# Editing a nanobody against a Planctomycetota lipoyl-binding domain

Target, from a lipoyl-binding domain-containing protein of unclassified Planctomycetota: MPELGIEDQPIVVSLWLVEQGSRVAEGEPLLEVLAGPATVDLPAPADGVLIEKLVEEDDPLVVGQRLAVIESD

Starting nanobody (VHH): DVQLVESGGGLVQAGGSLRLSCAASGFTFSDAFMYWGRQAPGKGREWVSGITRRGIPFAYASSVKGRFTISRDNAKNTLYLQMNNLKPEDTALYYCVKLKSSGRHGRSFDDDFHYWGQGTQVTVSS

Here is the predicted structure of the unmutated complex.
């Protein structure tokens, strides 16, 4: 089966924008990731507290990767 | 104050190999994601590959995957591109590229958010 070039643009973690234990607001950027050379900010899905970071900077991400635990209000 | 100086380009026959280098200064090299880009005559700039801070390659363009290898040496502040099995369509000005620092407006692939070197010319003859 022939390969047709780069299959998926790999996504890597660039930078956490908030600290573990911090209060976050819905829509607040939490994590900067790179999709190739593009920088994408991933927002908080709800108001709450960032309980746990599940990925670290430089980590490659896969489809369905869980990134964080947020205790919502 | 960011400086990126590419070298190692030249004229090479199709099927040949070249290794490009980029000497970096004016920033903490080991804290930056780095990229190679290129621009063929009369065409726009295109991304070739990127590499994480600790040296994990990612985002190879489909046209170069399996032939080009990006690498870095953080102790020497140097980025590399090993180019094998070169083709005439690889003829381009090759650029070392640094992602701008934190605080970026990072929702798109925009040249305004990257520092680009002066480039080194690679010419592949058939």
């Amino acid at each position: 089966m022939p390969e047709l070039g780069i299959e998926d643009q790999p996504i890597v973690v660039s930078l956490w924008l908030v600290e573990q234990g911090s209060r976050v607001a819905e829509g607040e950027p939490l994590l900067e990731v790179l999709a190739g050379p593009a920088t994408v900010d991933l927002p908080a899905p709800a108001d709450g507290v960032l309980i746990e970071k599940l990925v670290e900077e430089d980590d490659p991400l896969v489809v369905g990767q869980r990134l964080a635990v947020i205790e919502s209000d | 104050d960011v400086q990126l100086v590419e070298s190692g380009g030249g004229l090479v026959q199709a099927g040949g190999s070249l290794r490009l280098s980029c000497a970096a200064s004016g920033f903490t090299f080991s804290d930056a994601f780095m990229y190679w880009g290129r621009q063929a005559p009369g065409k726009g700039r295109e991304w070739v590959s990127g590499i994480t801070r600790r040296g994990i390659p990612f985002a190879y363009a489909s046209s170069v995957k399996g032939r080009f290898t990006i690498s870095r040496d953080n102790a020497k502040n140097t980025l590399y591109l090993q180019m094998n099995n070169l083709k005439p369509e690889d003829t381009a000005l090759y650029y070392c590229v640094k992602l701008k620092s934190s605080g970026r407006h990072g929702r798109s692939f925009d040249d305004d958010f990257h520092y680009w070197g002066q480039g080194t010319q690679v010419t592949v003859s058939s």

The site combined a hydrophobic patch (target V12 and L34), a turn (G36 and P37) and an acidic loop (D58 and D59). Numbering runs sequentially along each chain, with no antibody scheme. All structures and binding changes here were computed, not measured. Each round edited the parent sequence, meaning the best design up to that point.

## The hydrophobic patch and CDR3

Round 1 combined F33->N, T52->D and G106->R. Binder F33 had rested on target V12, S14 and L34, T52 lay against target D58, and G106 grazed target T39. By the model's reckoning, the variant was a weaker binder than the parent sequence. It had no reliable pose. Losing a ring over hydrophobic residues and putting a carboxylate beside D58 were both plausible causes.

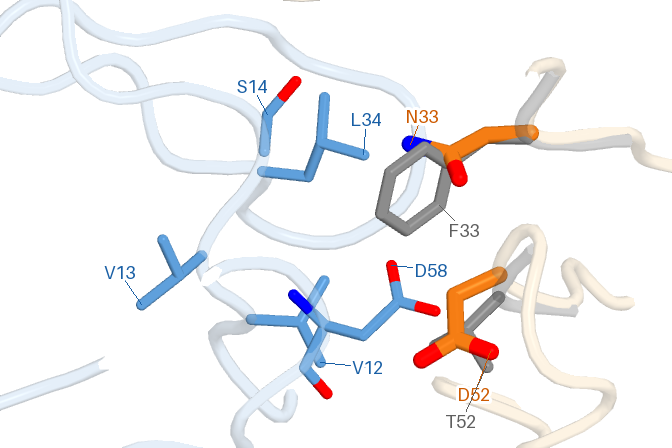
F33->N and T52->D laid onto the earlier pose near target V12, S14, L34 and D58, with old side chains gray, new ones orange and target residues blue. The close-ups each come from a single predicted structure, whose polar contacts are dashed; only those that persist from model to model count as bonds in the text.

Round 2 tried G106->A, at the glycine near target T39, and H114->Y, where the histidine hydrogen-bonded to target P37's backbone. The edits left predicted binding about where it was, and neither was kept. Y114 preserved the hydrogen bond, while A106 made no lasting contact. Binder R53 gained a salt bridge to target E57 and binder Y35 stopped leaning on G36, perhaps an even trade.

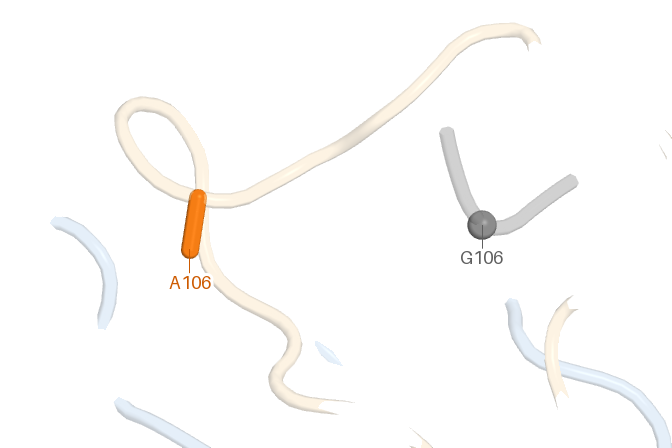
G106->A, with the old binder laid onto the new pose.

Round 3 made L99->R, S102->R and F113->W in CDR3. L99 had touched target L34, S102 brushed target L15, and F113 had no stable contact. The computed result was much tighter binding, and this became the parent sequence.

In a shifted pose, R99 still lay against L34 but also formed a salt bridge with target E32 and a hydrogen bond with T39. R102 bridged to target E32 and D41 while lying along L15, L17 and E32. W113 settled on T39, and binder R53 reached E57. Arginine probably suited this surface because its hydrocarbon stem can cover leucines while its charged tip meets carboxylates, though this round could not apportion credit.

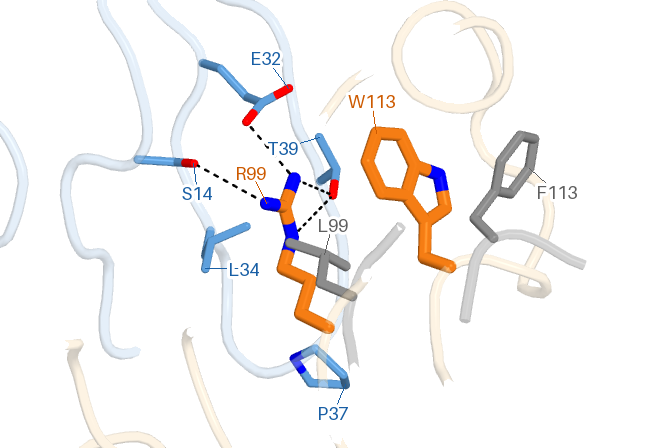
L99->R and F113->W beside target S14, E32, L34, P37 and T39.

## CDR2 and the middle of CDR3

Round 4 tested R53->N. The arginine had hydrogen-bonded to target S14's backbone, formed salt bridges with E57 and D58, and held D58 through packing and a backbone hydrogen bond. The model rated this variant a far weaker binder than the parent sequence. No dependable pose emerged. Short, neutral asparagine presumably could not tie the strand and acidic loop together.

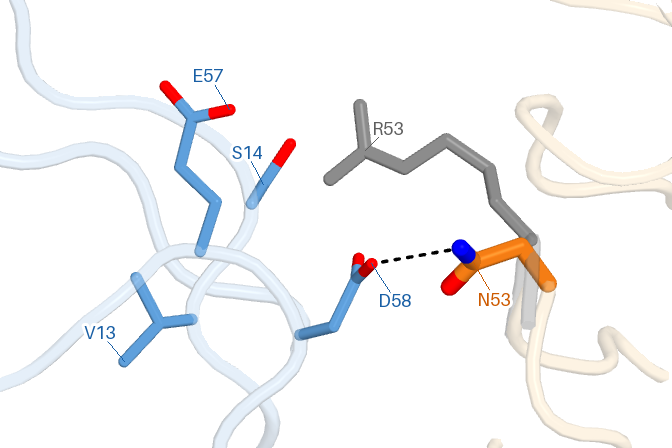
R53->N beside target V13, S14, E57 and D58.

Round 5 made G106->I, at a glycine that now skimmed target D41. The edit shifted predicted binding unfavorably. I106 found no steady partner, so the contacts did not explain the loss. A bulky, branched residue may have constrained the loop.

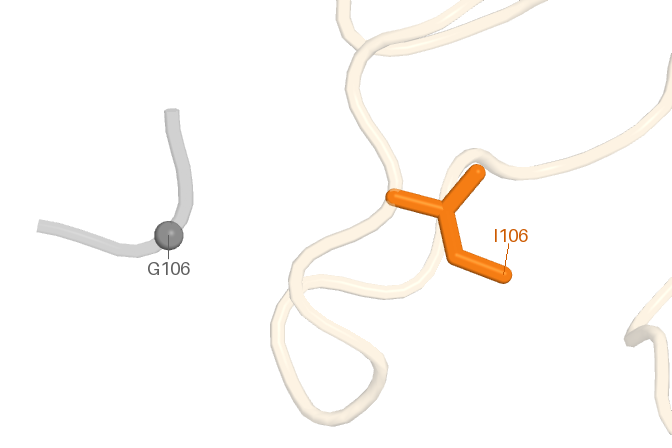
G106->I, with the old binder laid onto the new pose.

Round 6 combined T52->S, F58->N and A59->Y. Binder T52 had contacted target V12 and D58, F58 covered V12, L34 and G36, and A59 lightly touched P10 and G36. Binding was computed to be weaker. The pose moved, S52 only grazed D58, N58 retained just V12, and binder R53 lost its backbone hydrogen bond to D58. Y59 reached target Q9, G36 and P37, apparently too little to offset the thinner cover on the hydrophobic patch.

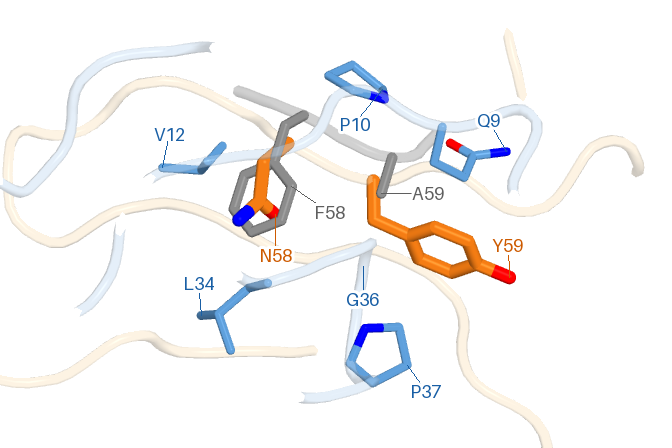
F58->N and A59->Y beside target Q9, P10, V12, L34, G36 and P37.

## CDR3 along the target's strands

Round 7 tried W113->K, replacing the ring on target T39. By the model's estimate, this bound less well than the parent sequence. K113 made no sustained contact, binder R53 lost its bridge to E57, and R102 no longer lay against E32, although binder A59 and H105 picked up target G36 and E19. This position seemed to favor a broad ring over added positive charge.

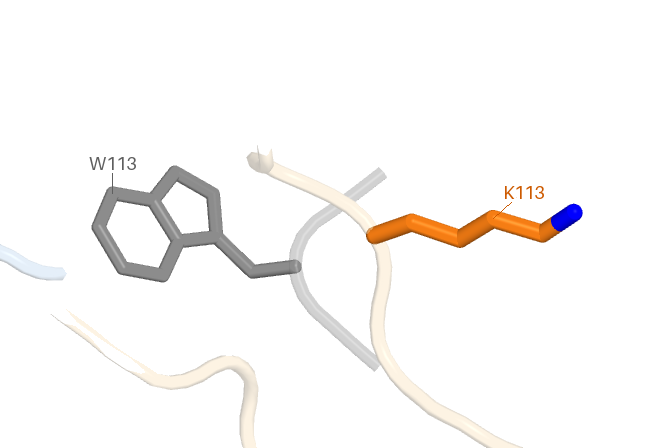
W113->K, with the old binder laid onto the new pose.

Round 8 made the reversions R99->L and R102->S. Between them, the arginines had bridged to target E32 and D41 and contacted L15, L17, L34 and T39. The edits shifted predicted binding sharply for the worse. In the displaced pose, L99 merely brushed target P37 and S102 had no steady partner. Since W113 was still present, the arginines as a pair appeared central to round 3's gain.

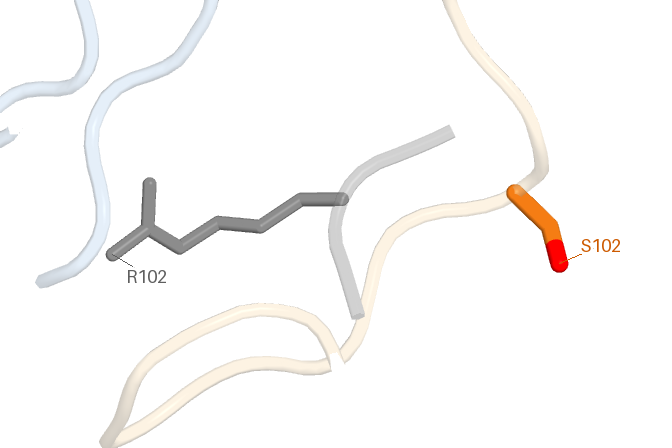
R102->S, with the old binder laid onto the new pose.

Round 9 tested F109->S, at a residue with no consistent target contact. Binding was computed to be tighter, and the variant became the parent sequence. S109 did not engage the target either, leaving the gain unexplained by contacts. An effect on loop shape was possible.

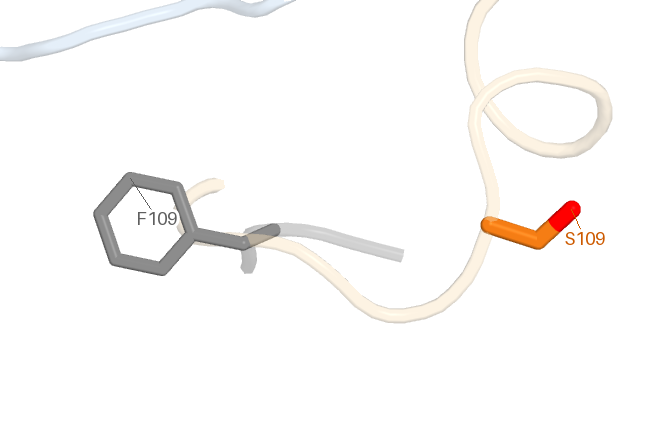
F109->S, with the old binder laid onto the new pose.

Round 10 paired R99->K with D110->M. R99 had bridged to target E32, touched L34 and hydrogen-bonded to S14 and T39, while D110 had no stable contact. The model judged the variant a weaker binder than the parent sequence. K99 kept the salt bridge and L34 contact but lost both hydrogen bonds, and M110 stayed unengaged. Arginine's multiple hydrogen-bond donors probably mattered, though D110->M may have contributed.

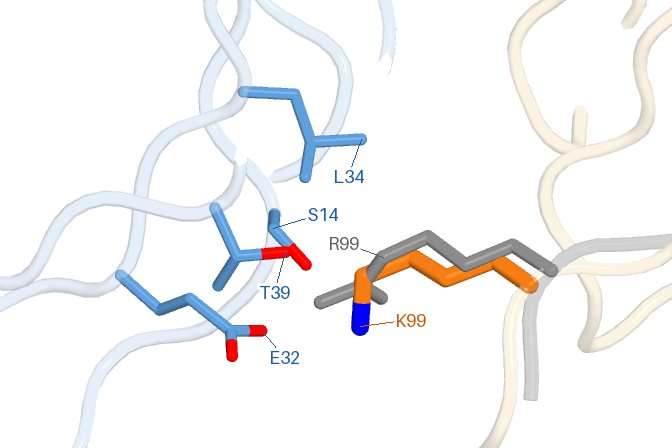
R99->K beside target S14, E32, L34 and T39.

## The acidic loop and the CDR3 flanks

Round 11 made R53->Y and A59->L. R53 had linked target S14, E57 and D58, and A59 made a backbone hydrogen bond to target Q9. Together the edits greatly weakened predicted binding. The model could not place the binder with confidence. Tyrosine cannot supply the salt bridges, consistent with round 4, but the leucine's effect was not isolated.

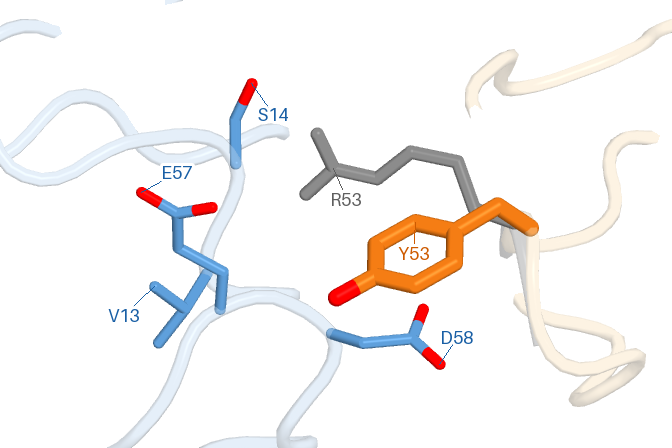
R53->Y beside target V13, S14, E57 and D58.

Round 12 tried F33->T and R53->K, replacing the ring on target V12, S14 and L34 and the arginine linking S14, E57 and D58. The computed outcome was far weaker binding. Again the pose was uncertain. Keeping a positive charge was not enough here, whether because threonine covered too little or lysine lacked arginine's geometry.

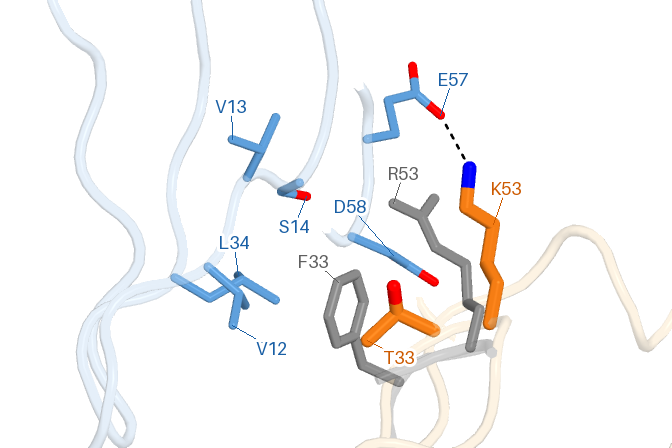
R53->K and F33->T beside target V12, V13, S14, L34, E57 and D58.

Round 13 combined R104->E and H114->F. R104 had no lasting contact, and H114 now rested on target P37. By the model's reckoning, the variant was a stronger binder, so it became the parent sequence. F114 stayed on P37 and E104 remained unengaged. A nonpolar ring may suit proline well, but tyrosine brought no evident gain in round 2, and the charge reversal could also have been responsible.

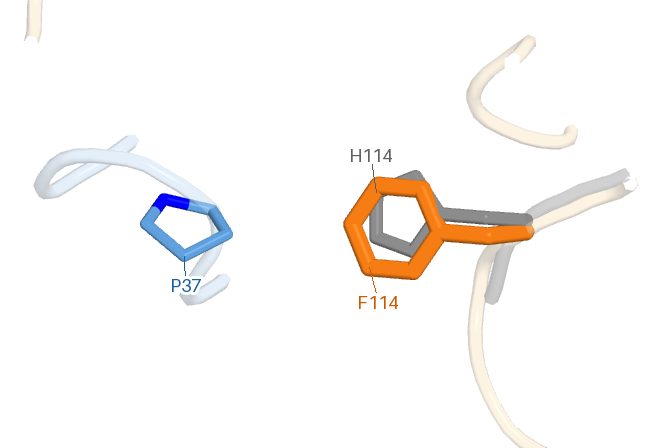
H114->F beside target P37.

## CDR1 and its neighbors

Round 14 made F33->Q and R54->L. F33 had covered target V12, S14 and L34, while R54 bridged to D58 and D59 and made a backbone hydrogen bond to D58. The edits pushed predicted binding steeply downward. The binder adopted a different pose, with Q33 hydrogen-bonded to target D41 and L54 lacking a partner. Removing a hydrophobic and a charged anchor together probably undid the original arrangement.

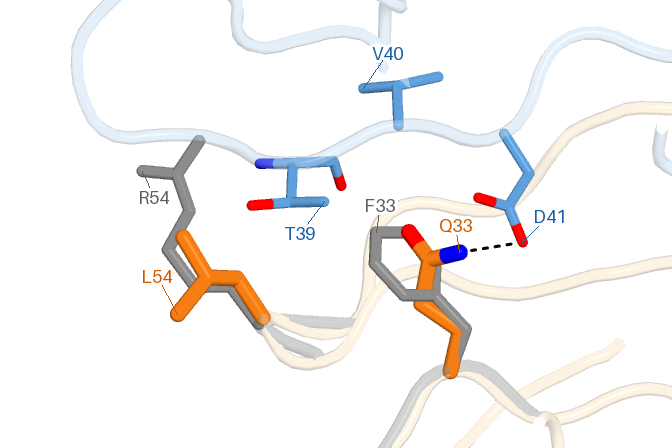
F33->Q and R54->L near target T39, V40 and D41, with the old binder laid onto the new pose.

Round 15 tried A32->Y and S101->H, at two positions without steady target contacts. Binding was computed to be much weaker. Neither new residue engaged the target, but the pose shifted and binder R102 lost target L17 and its bridges to E32 and D41. The added bulk may have displaced CDR3.

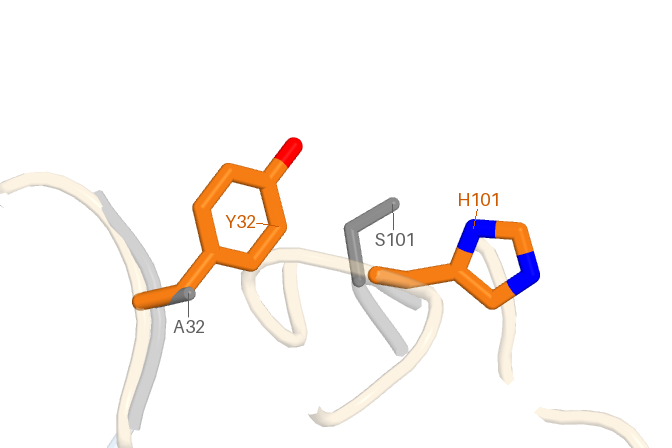
A32->Y and S101->H in close-up.

Round 16 paired S101->H with D112->E, again at residues lacking stable contacts. The model rated this a weaker binder than the parent sequence. Both replacements stayed unengaged and binder R53 gained a bridge to target E57, so contacts did not account for the decline. H101, shared with round 15, was a suspect but was never tested alone.

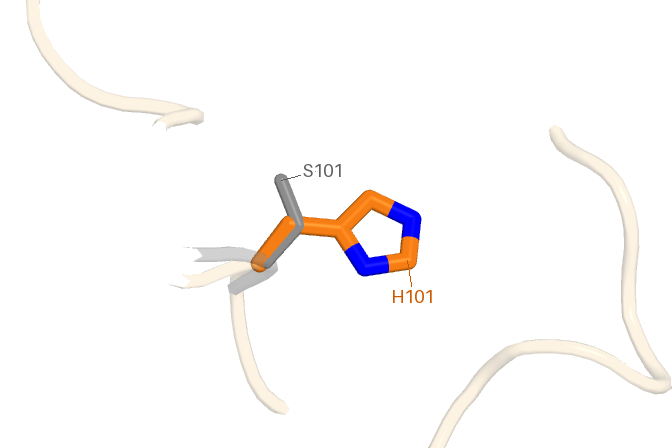
S101->H in close-up.

Round 17 tested Y35->F. The tyrosine had lain against target G36 and P37 and hydrogen-bonded to G36's backbone. The edit left predicted binding essentially unchanged and was not kept. F35 retained the packing without the hydrogen bond, while binder F58 lost touch with target P10. The hydroxyl therefore seemed dispensable.

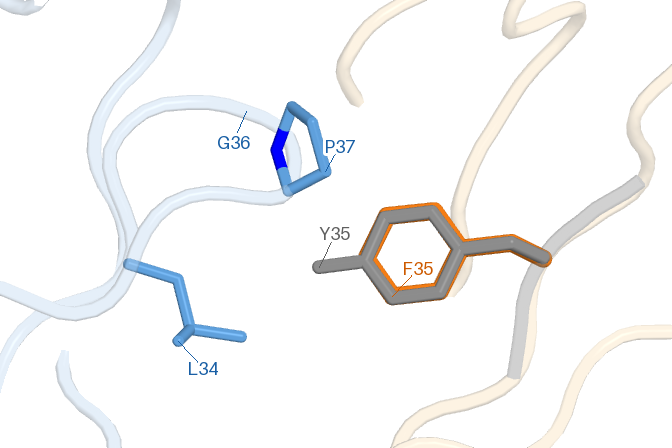
Y35->F beside target L34, G36 and P37.

## The whole interface

The best design came from round 13 and carried L99->R, S102->R, R104->E, F109->S, F113->W and H114->F. It had a confidently modelled interface and was predicted to bind far better than the start.

Final sequence: DVQLVESGGGLVQAGGSLRLSCAASGFTFSDAFMYWGRQAPGKGREWVSGITRRGIPFAYASSVKGRFTISRDNAKNTLYLQMNNLKPEDTALYYCVKRKSRGEHGRSSDDDWFYWGQGTQVTVSS

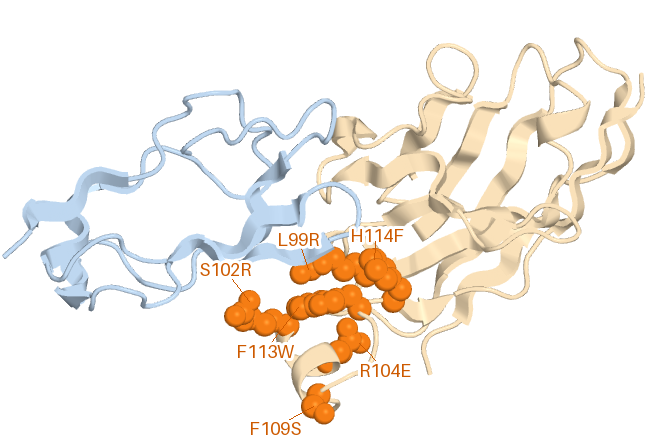
The final complex, with the target pale blue, the binder pale orange and side chains that differ from the start as orange spheres.

The predictions favored arginines at both acidic regions of this target: binder R53 and R54 at D58 and D59, and R99 and R102 at E32 and D41. The clearest evidence was for R53 and the R99/R102 pair.

They also favored aromatic cover, with binder F33 and F58 over the patch around target V12, Y35 or F35 on the G36–P37 turn, F114 alongside W47 at P37, and W113 on T39. Serine was preferred to phenylalanine at binder 109.

The changes to avoid were isoleucine at 106, lysine at 113 and replacement of R53. Judging only from combined edits, the predictions also disfavored lysine for the anchoring arginines, polar residues at 33 and 58, and added bulk at 32 and 101.